Mutating a nanobody against the small subunit of bacterial nitrite reductase

The starting design is a 119-residue nanobody (VHH), modelled with all three CDR loops and part of its framework against the target, the small subunit of a bacterial NAD(P)H nitrite reductase. Every structure here is predicted, and every outcome is inferred from those predictions rather than measured.

Target sequence: MSALPVSPASTGWRAVCTRADLVAGSGVVALVDGQQIALFYLPDSPGQAVYALANKDPQSGANVIGRGIVGHLGGELVVASPMYKQHFRLRDGQCVEDATQVLRTWPARLQGDAVDILMD

Starting design: QLQLVESGGGLVQPGGSLRLSCEASGFTSSIRRTYWYRQAPGKQRELVAFITRRGNTNYADSVKGRFTISRDNAKNTVYLQMNSLRPEDTAIYYCVTDIPVGQGLRRYWGKGTPVTVSS

In silico complex, binder last:
């Protein structure tokens, strides 16, 4: 089974695109196992350069997070959802305004030219 | 209803160790990750570590090498082993999970267990 190229639904680190697919300062959306994942590329940020969050806004259900504006709020990197302007921390998906709201996140990394996420 | 109960906090000297426990009850089959967060006085809540259903772990840089998250599936319990504790680790530690609800996730927070690192 591990010999099949599509067995990415199971576990572990998975290459989802290449560095060339990313847009600096912005989000792009990858489809991984039927899930839309917004990948934010911040190459000038001290620390983590790539973040992976669910593309679906948890309040509206619309797949719009990857189109959100990245900024800072309270010293934290956040994305503002286009629908309700709620702010979600890129590091962990936590909604700033409502502790019960969260975007699912995946650990993300650059591995040479590959962009990997840790699927769970 | 999902419930999360933390325990194991207390007062400890710098350099000491504590082991926190988070016991989950209710609809635990939907849990994909269990997180430890902490909140120091006057600070925002910060992620400390998490463990996935499959056992993958992730740690904040400030705790790497000192803290270890683990799980006992038979007991529905997640642990945080905290070694080499420092005064800056003083905080209320929260167990956190995310459950699918409708179109997204709902985040559940435990009540917290206080940890004080002081001489």
């Amino acid at each position: 089974m591990s010999a099949l190229p599509v067995s990415p639904a199971s576990t572990g680190w998975r290459a989802v695109c290449t560095r060339a697919d990313l847009v600096a300062g912005s989000g792009v959306v990858a489809l991984v196992d039927g899930q839309q994942i917004a990948l934010f590329y911040l190459p000038d940020s001290p620390g983590q350069a790539v973040y992976a969050l669910a593309n679906k806004d948890p309040q509206s259900g619309a797949n719009v997070i990857g189109r959100g504006i990245v900024g800072h709020l309270g010293g934290e990197l956040v994305v503002a959802s286009p629908m309700y302007k709620q702010h979600f921390r890129l590091r962990d998906g936590q909604c700033v305004e409502d502790a019960t709201q969260v975007l699912r996140t995946w650990p993300a990394r650059l591995q040479g030219d590959a962009v990997d996420i840790l699927m769970d | 209803q999902l419930q999360l109960v933390e325990s194991g906090g207390g007062l400890v000297q710098p350099g000491g160790s504590l082991r926190l426990s988070c016991e989950a009850s209710g609809f635990t089959s939907s849990i994909r990750r269990t997180y430890w967060y902490r909140q120091a006085p006057g600070k925002q809540r910060e992620l400390v570590a998490f463990i996935t259903r499959r056992g993958n772990t992730n740690y904040a840089d400030s705790v790497k090498g000192r803290f270890t998250i683990s799980r006992d599936n038979a007991k529905n319990t997640v642990y945080l082993q905290m070694n080499s504790l420092r005064p800056e680790d003083t905080a209320i530690y929260y167990c956190v999970t995310d459950i699918p609800v409708g179109q997204g996730l709902r985040r559940y927070w435990g009540k917290g267990t206080p940890v004080t690192v002081s001489s």

Numbering runs sequentially along each chain, not by an antibody scheme. The binder's CDR1 lies beside target R104, T105 and D120, and its CDR2 meets target S10, P107, L118 and D120. CDR3 follows the target loop from T100 to R104 and reaches K56 and G61, while the framework hydrogen-bonds to target R89, D92 and A99. Each step mutates the incumbent, the best design so far, and is compared with it.

Step 1. In CDR3, binder D98 touches target V102, and binder L105 lies against target V102 and R104. What comes of D to M at position 98 with L to Q at position 105? Result: The pair scores far below the incumbent, and the binder can no longer be placed reliably. Polar glutamine may suit the target's valine less well than leucine does, but the two mutations cannot be judged separately.

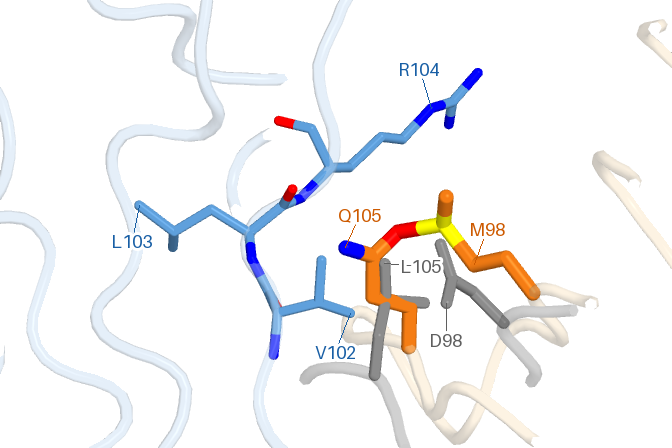
L to Q at position 105 and D to M at position 98, overlaid on the earlier pose near target V102, L103 and R104, with old side chains gray, new ones orange and target residues blue. The close-ups each come from a single predicted structure, whose polar contacts are dashed; the text goes by what most predictions agree on, which may be fewer bonds.

Step 2. Binder F50 rests on target P107. How does F to L at position 50 fare alongside D to N at position 98, the residue touching target V102? Result: This is computed to be strongly unfavorable, with no dependable pose. Aromatic rings stack well on proline, so losing the ring may matter, as may losing the charge at 98.

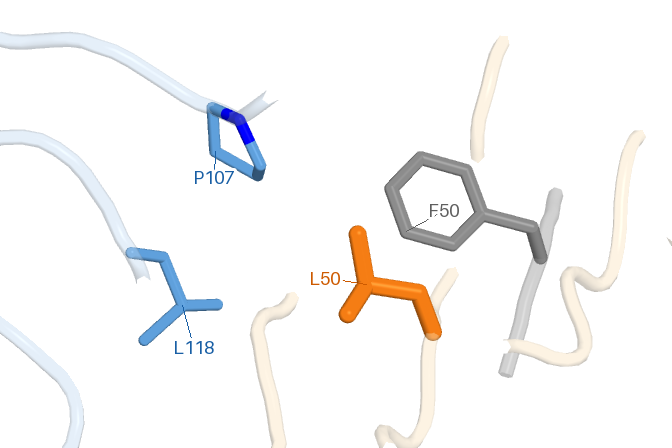
F to L at position 50, with target P107 and L118.

Step 3. Binder R33 sits near the like charge of target R104, hydrogen-bonds to the T105 backbone and forms a salt bridge with D120. Binder Q103 touches target K56 and G61. What follows from R to M at position 33 and Q to T at position 103? Result: The variant scores below the incumbent. M33 finds no lasting contact and T103 only grazes target K56, although binder T52 and R54 gain interactions with target D120. The lost salt bridge and the shorter reach at 103 are both plausible costs.

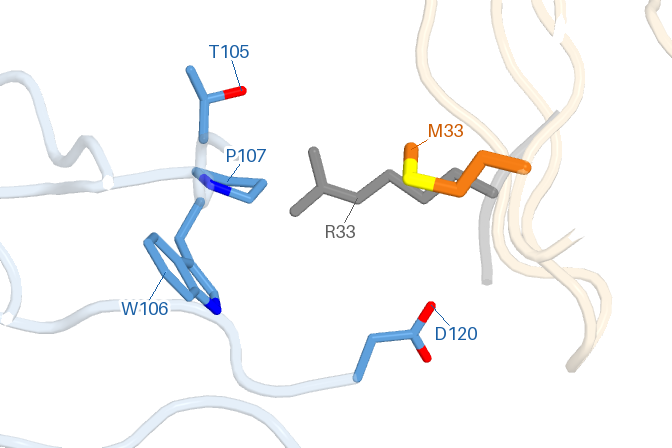
R to M at position 33, with target T105, W106, P107 and D120.

Step 4. Binder N56 touches target L118. Binder R107 hydrogen-bonds to target Q94, pairs backbones with T100 and lies against T100 and V102. What about N to R at position 56 with R to K at position 107? Result: The combination is computed to be highly unfavorable, and its placement is uncertain. A charge beside the target's leucine may fit poorly, or lysine may fail to reproduce arginine's hydrogen bonding.

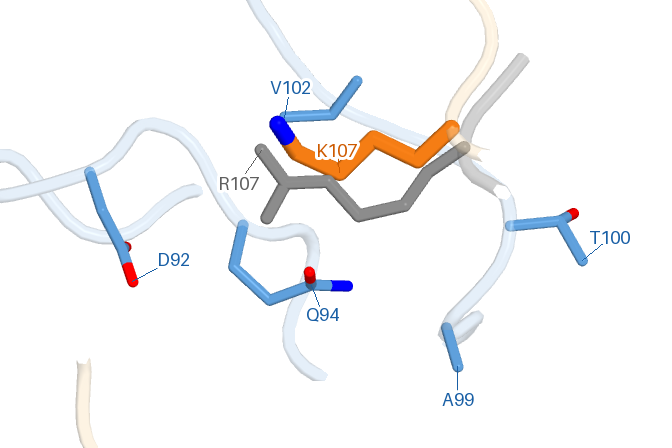
R to K at position 107, overlaid on the earlier pose near target D92, Q94, T100 and V102.

Step 5. With binder N56 on target L118 and binder Q103 on target K56 and G61, what do N to V at position 56 and Q to F at position 103 do? Result: They score far above the incumbent, and both are carried forward. V56 contacts target T11, L118 and D120, while F103 spreads across target K56, P58, S60 and G61. Binder N58 now meets target L118, binder L105 pairs backbones with target V102, and binder R107 hydrogen-bonds to the backbone of target D92. Framework hydrogen bonds to target D92 and R89 disappear, and binder R106 loosens from target T100. Better nonpolar packing at both sites is a likely explanation, though neither mutation can take the credit alone.

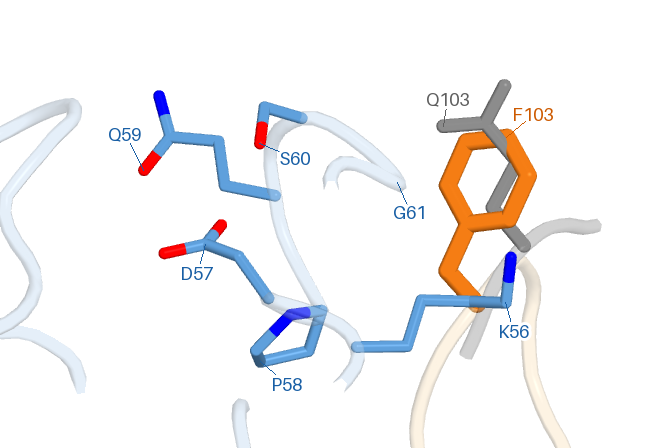
Q to F at position 103, with the target loop from K56 to G61.

Step 6. Binder R32 holds its positive charge close to that of target R104. What is the effect of R to G at position 32? Result: It is computed to be unfavorable. G32 makes no stable contact, binder V56 leaves target T11, and binder R107 loses its bond to target D92. Glycine may loosen CDR1 enough to outweigh any relief from repulsion.

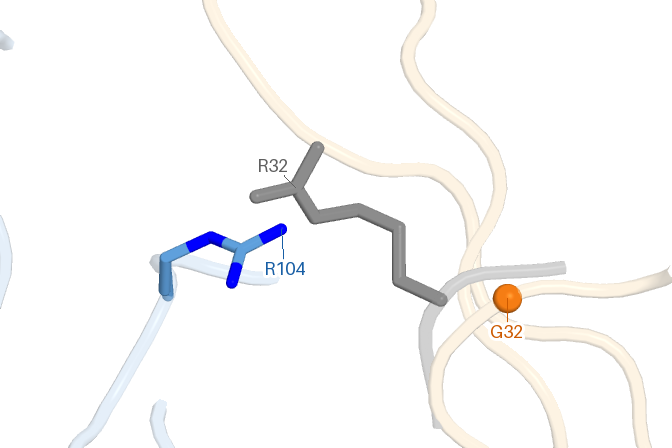
R to G at position 32, with target R104.

Step 7. Binder G102 has no consistent contact with the target. How does G to R at position 102 turn out? Result: It scores below the incumbent. The arginine finds no partner either. Framework contacts with target D92 and R89 return, while binder L105 and R107 lose their hydrogen bonds to the target backbone. Glycine may permit a CDR3 shape that supports those bonds.

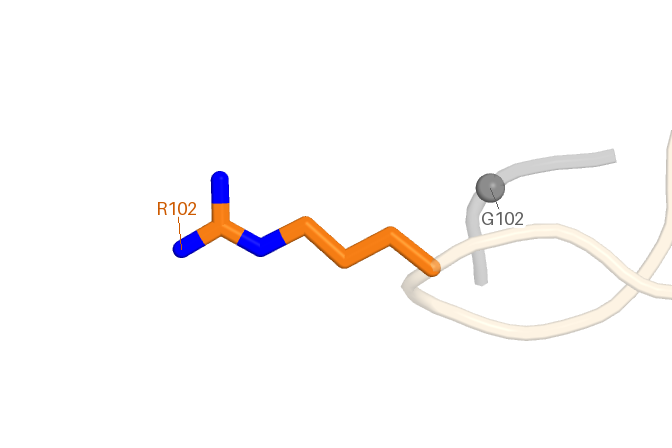
G to R at position 102, with no target residue near enough to draw.

Step 8. Binder R106 just brushes target T100, and binder R107 bonds to the backbone of target D92 and touches V102. What happens with R to S at position 106 and R to H at position 107? Result: The design scores far below the incumbent. S106 gains a hydrogen bond to the backbone of target T100, and H107 stays on target V102 but lacks the bond to D92. Histidine's shorter reach may be responsible, though the loss of either positive charge could contribute.

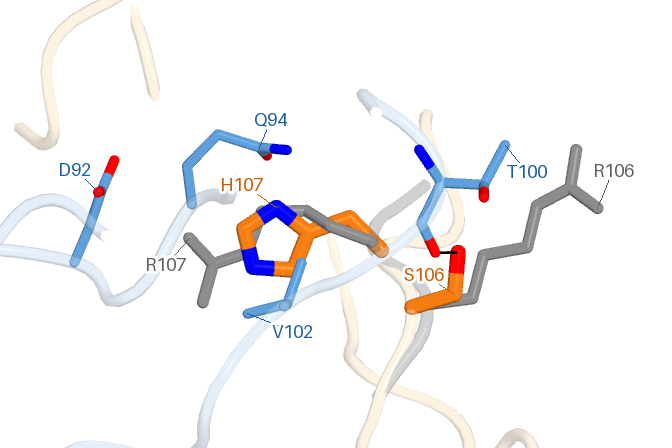
R to H at position 107 and R to S at position 106, with target D92, Q94, T100 and V102.

Step 9. Binder F103 covers target K56, P58, S60 and G61, while binder R106 skims target T100. How do F to V at position 103 and R to E at position 106 fare? Result: Together they are computed to be strongly unfavorable. Neither new residue holds a contact, and the binder shifts, losing its N58 contact and L105 backbone bond while its Y37 meets target D92. Valine is probably too short to cover the loop, and the charge reversal may add to the cost.

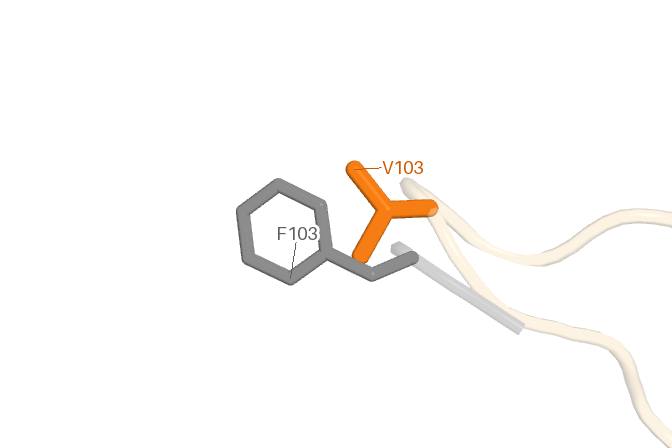
F to V at position 103, with the old binder overlaid on the new pose and no target residue in drawing range.

Step 10. What of F to M at position 103, on the target's K56 to G61 loop, with R to L at position 107, which contacts target D92 and V102? Result: This pair scores far below the incumbent and yields no trustworthy pose. Methionine lacks a flat ring and leucine's side chain cannot hydrogen-bond, so either could be at fault.

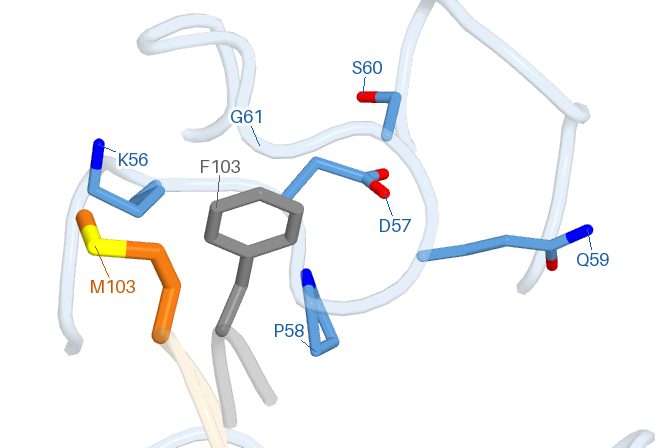
F to M at position 103, overlaid on the earlier pose near target K56 to G61.

Step 11. What does F to L at position 103 do alone, replacing the ring that lies on target K56, P58, S60 and G61? Result: The mutation is computed to be highly unfavorable. L103 keeps no firm contact and the binder moves. New hydrogen bonds form to target T105, D92 and Q94, but binder V56 leaves target T11 and binder N58 leaves target L118. This single change suggests that hydrophobicity is not enough, and that the loop favors a broad aromatic face.

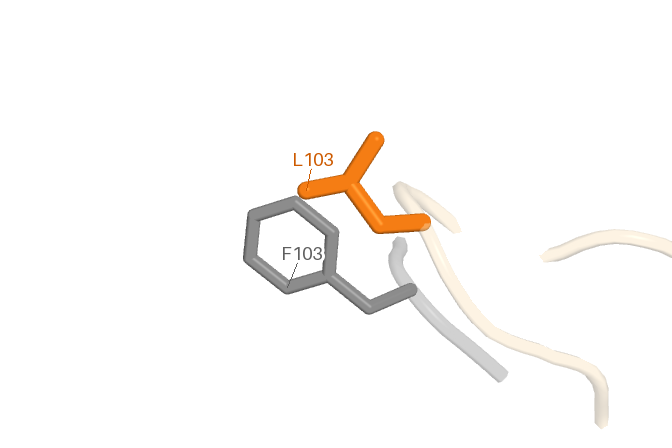
F to L at position 103, with the old binder overlaid on the new pose and no target residue close enough to show.

Step 12. Binder R107 hydrogen-bonds to the backbone of target D92 and leans on V102. What comes of R to W at position 107? Result: Tryptophan scores far below the incumbent, leaving no reliable placement. A rigid, bulky ring apparently cannot stand in for arginine's flexible stem and charged, hydrogen-bonding tip, which fits the results for variants carrying lysine, histidine or leucine here.

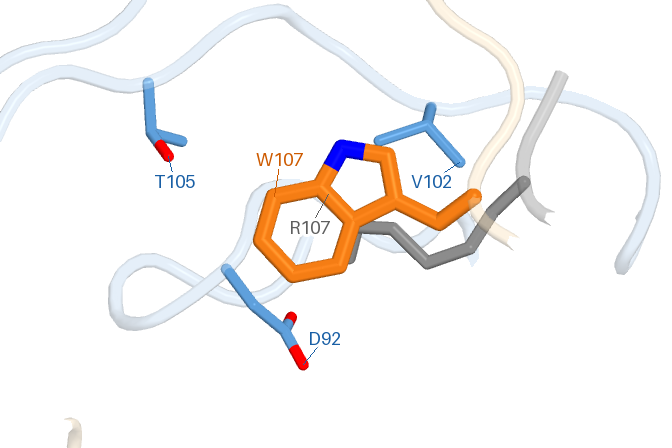
R to W at position 107, with target D92, V102 and T105.

Step 13. Binder N58, in CDR2, touches target P107 and L118. How does N to Y at position 58 fare? Result: It is computed to be favorable and joins the incumbent. Y58 keeps both contacts and also reaches target W13. The larger ring probably covers this hydrophobic patch more fully than a small amide can.

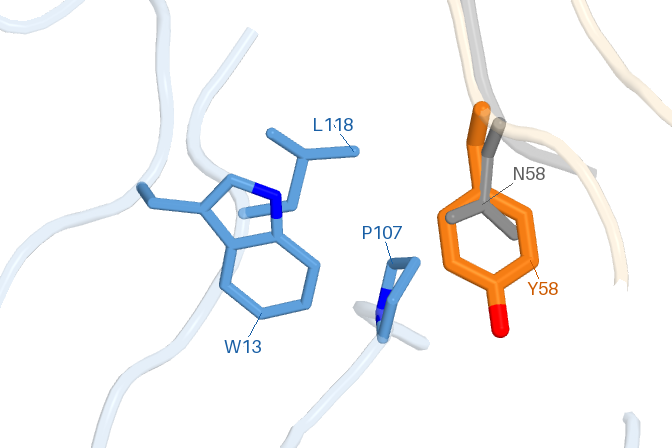
N to Y at position 58, with target W13, P107 and L118.

Step 14. Binder T52 lies against target D120, and binder P100 has no regular target contact. What follows from T to S at position 52 with P to D at position 100? Result: The variant scores above the incumbent and replaces it. S52 stays against target D120 and hydrogen-bonds to its backbone, while D100 has no steady partner on the target. Binder R107 gains a salt bridge with target D92, and binder R32 settles against target R104. The smaller serine may aim its hydroxyl better, and replacing proline may let CDR3 adjust, but their shares are unknown.

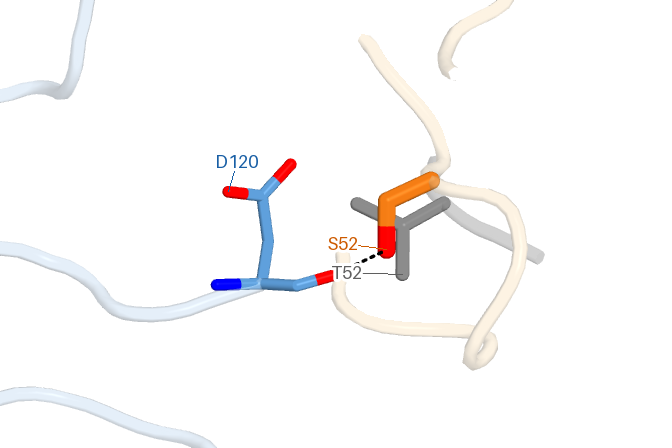
T to S at position 52, with target D120.

Step 15. Binder R32 touches the like-charged target R104. Binder L105 lies against target V102 and R104 and pairs backbones with V102. What about R to Y at position 32 and L to Y at position 105? Result: The two are computed to be unfavorable. Both tyrosines touch target R104, but position 105 loses its hold on target V102, and binder F103 parts from target K56, P58 and S60. The framework gains a hydrogen bond to target R91. Extra bulk at 105 may displace CDR3, though an effect of Y32 cannot be excluded.

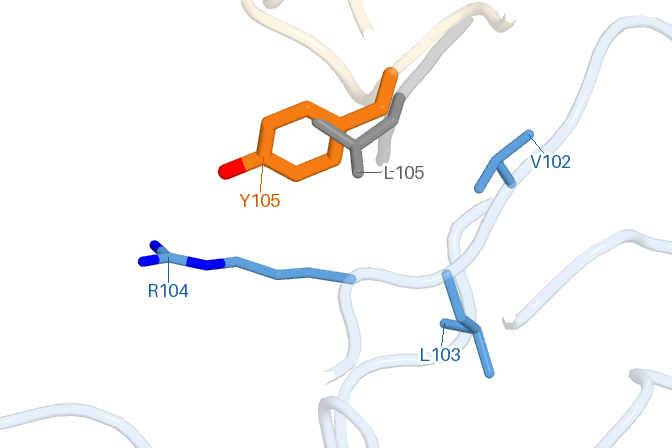
L to Y at position 105, with target V102, L103 and R104.

Step 16. Binder R33, near target R104, bonds to the T105 backbone and pairs with the charge of D120. What is the effect of R to F at position 33? Result: It scores far below the incumbent, with no convincing pose. Phenylalanine, like methionine earlier, can supply neither polar interaction, which suggests that these outweigh the nearby like charge.

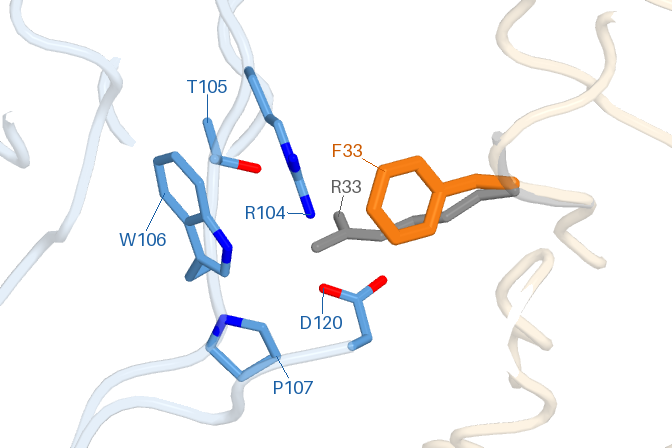
R to F at position 33, overlaid on the earlier pose near target R104, T105, P107 and D120.

The best design overall is the incumbent from step 14, which scores far above the start and has a confidently predicted interface. It carries T to S at position 52, N to V at position 56, N to Y at position 58, P to D at position 100 and Q to F at position 103.

Final design: QLQLVESGGGLVQPGGSLRLSCEASGFTSSIRRTYWYRQAPGKQRELVAFISRRGVTYYADSVKGRFTISRDNAKNTVYLQMNSLRPEDTAIYYCVTDIDVGFGLRRYWGKGTPVTVSS

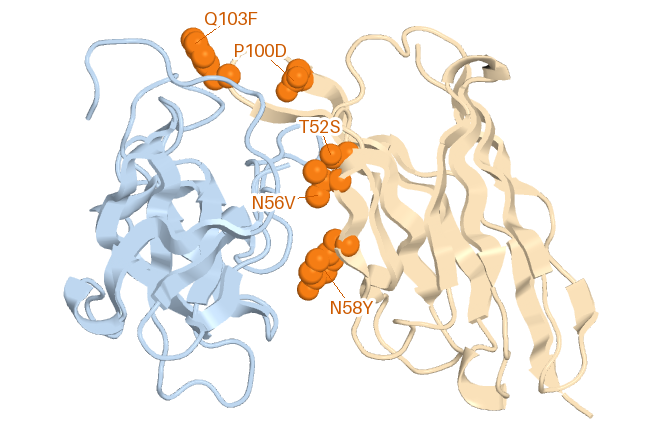
The final complex, with the target pale blue, the binder pale orange and side chains that differ from the start as orange spheres.

What does this target want from a binder? The predictions favor aromatic cover at two sites: binder F103 on the target's K56 to G61 loop, and binder Y58 on target W13, P107 and L118, flanked by the binder's aromatic F50 and compact, nonpolar V56. They also favor two arginines, binder R33 for target T105 and D120, and binder R107 for target D92. In the best model, a small hydroxyl at binder position 52 bonds to target D120, and binder L105 pairs backbones with target V102.

The predictions disfavor aliphatic replacements at binder position 103, bulky rings at 33 or 107, glycine at 32 and arginine at 102. Changes to binder F50, D98, L105 and R106 also fare poorly, but appear only in paired mutations, so the case for keeping each is less certain.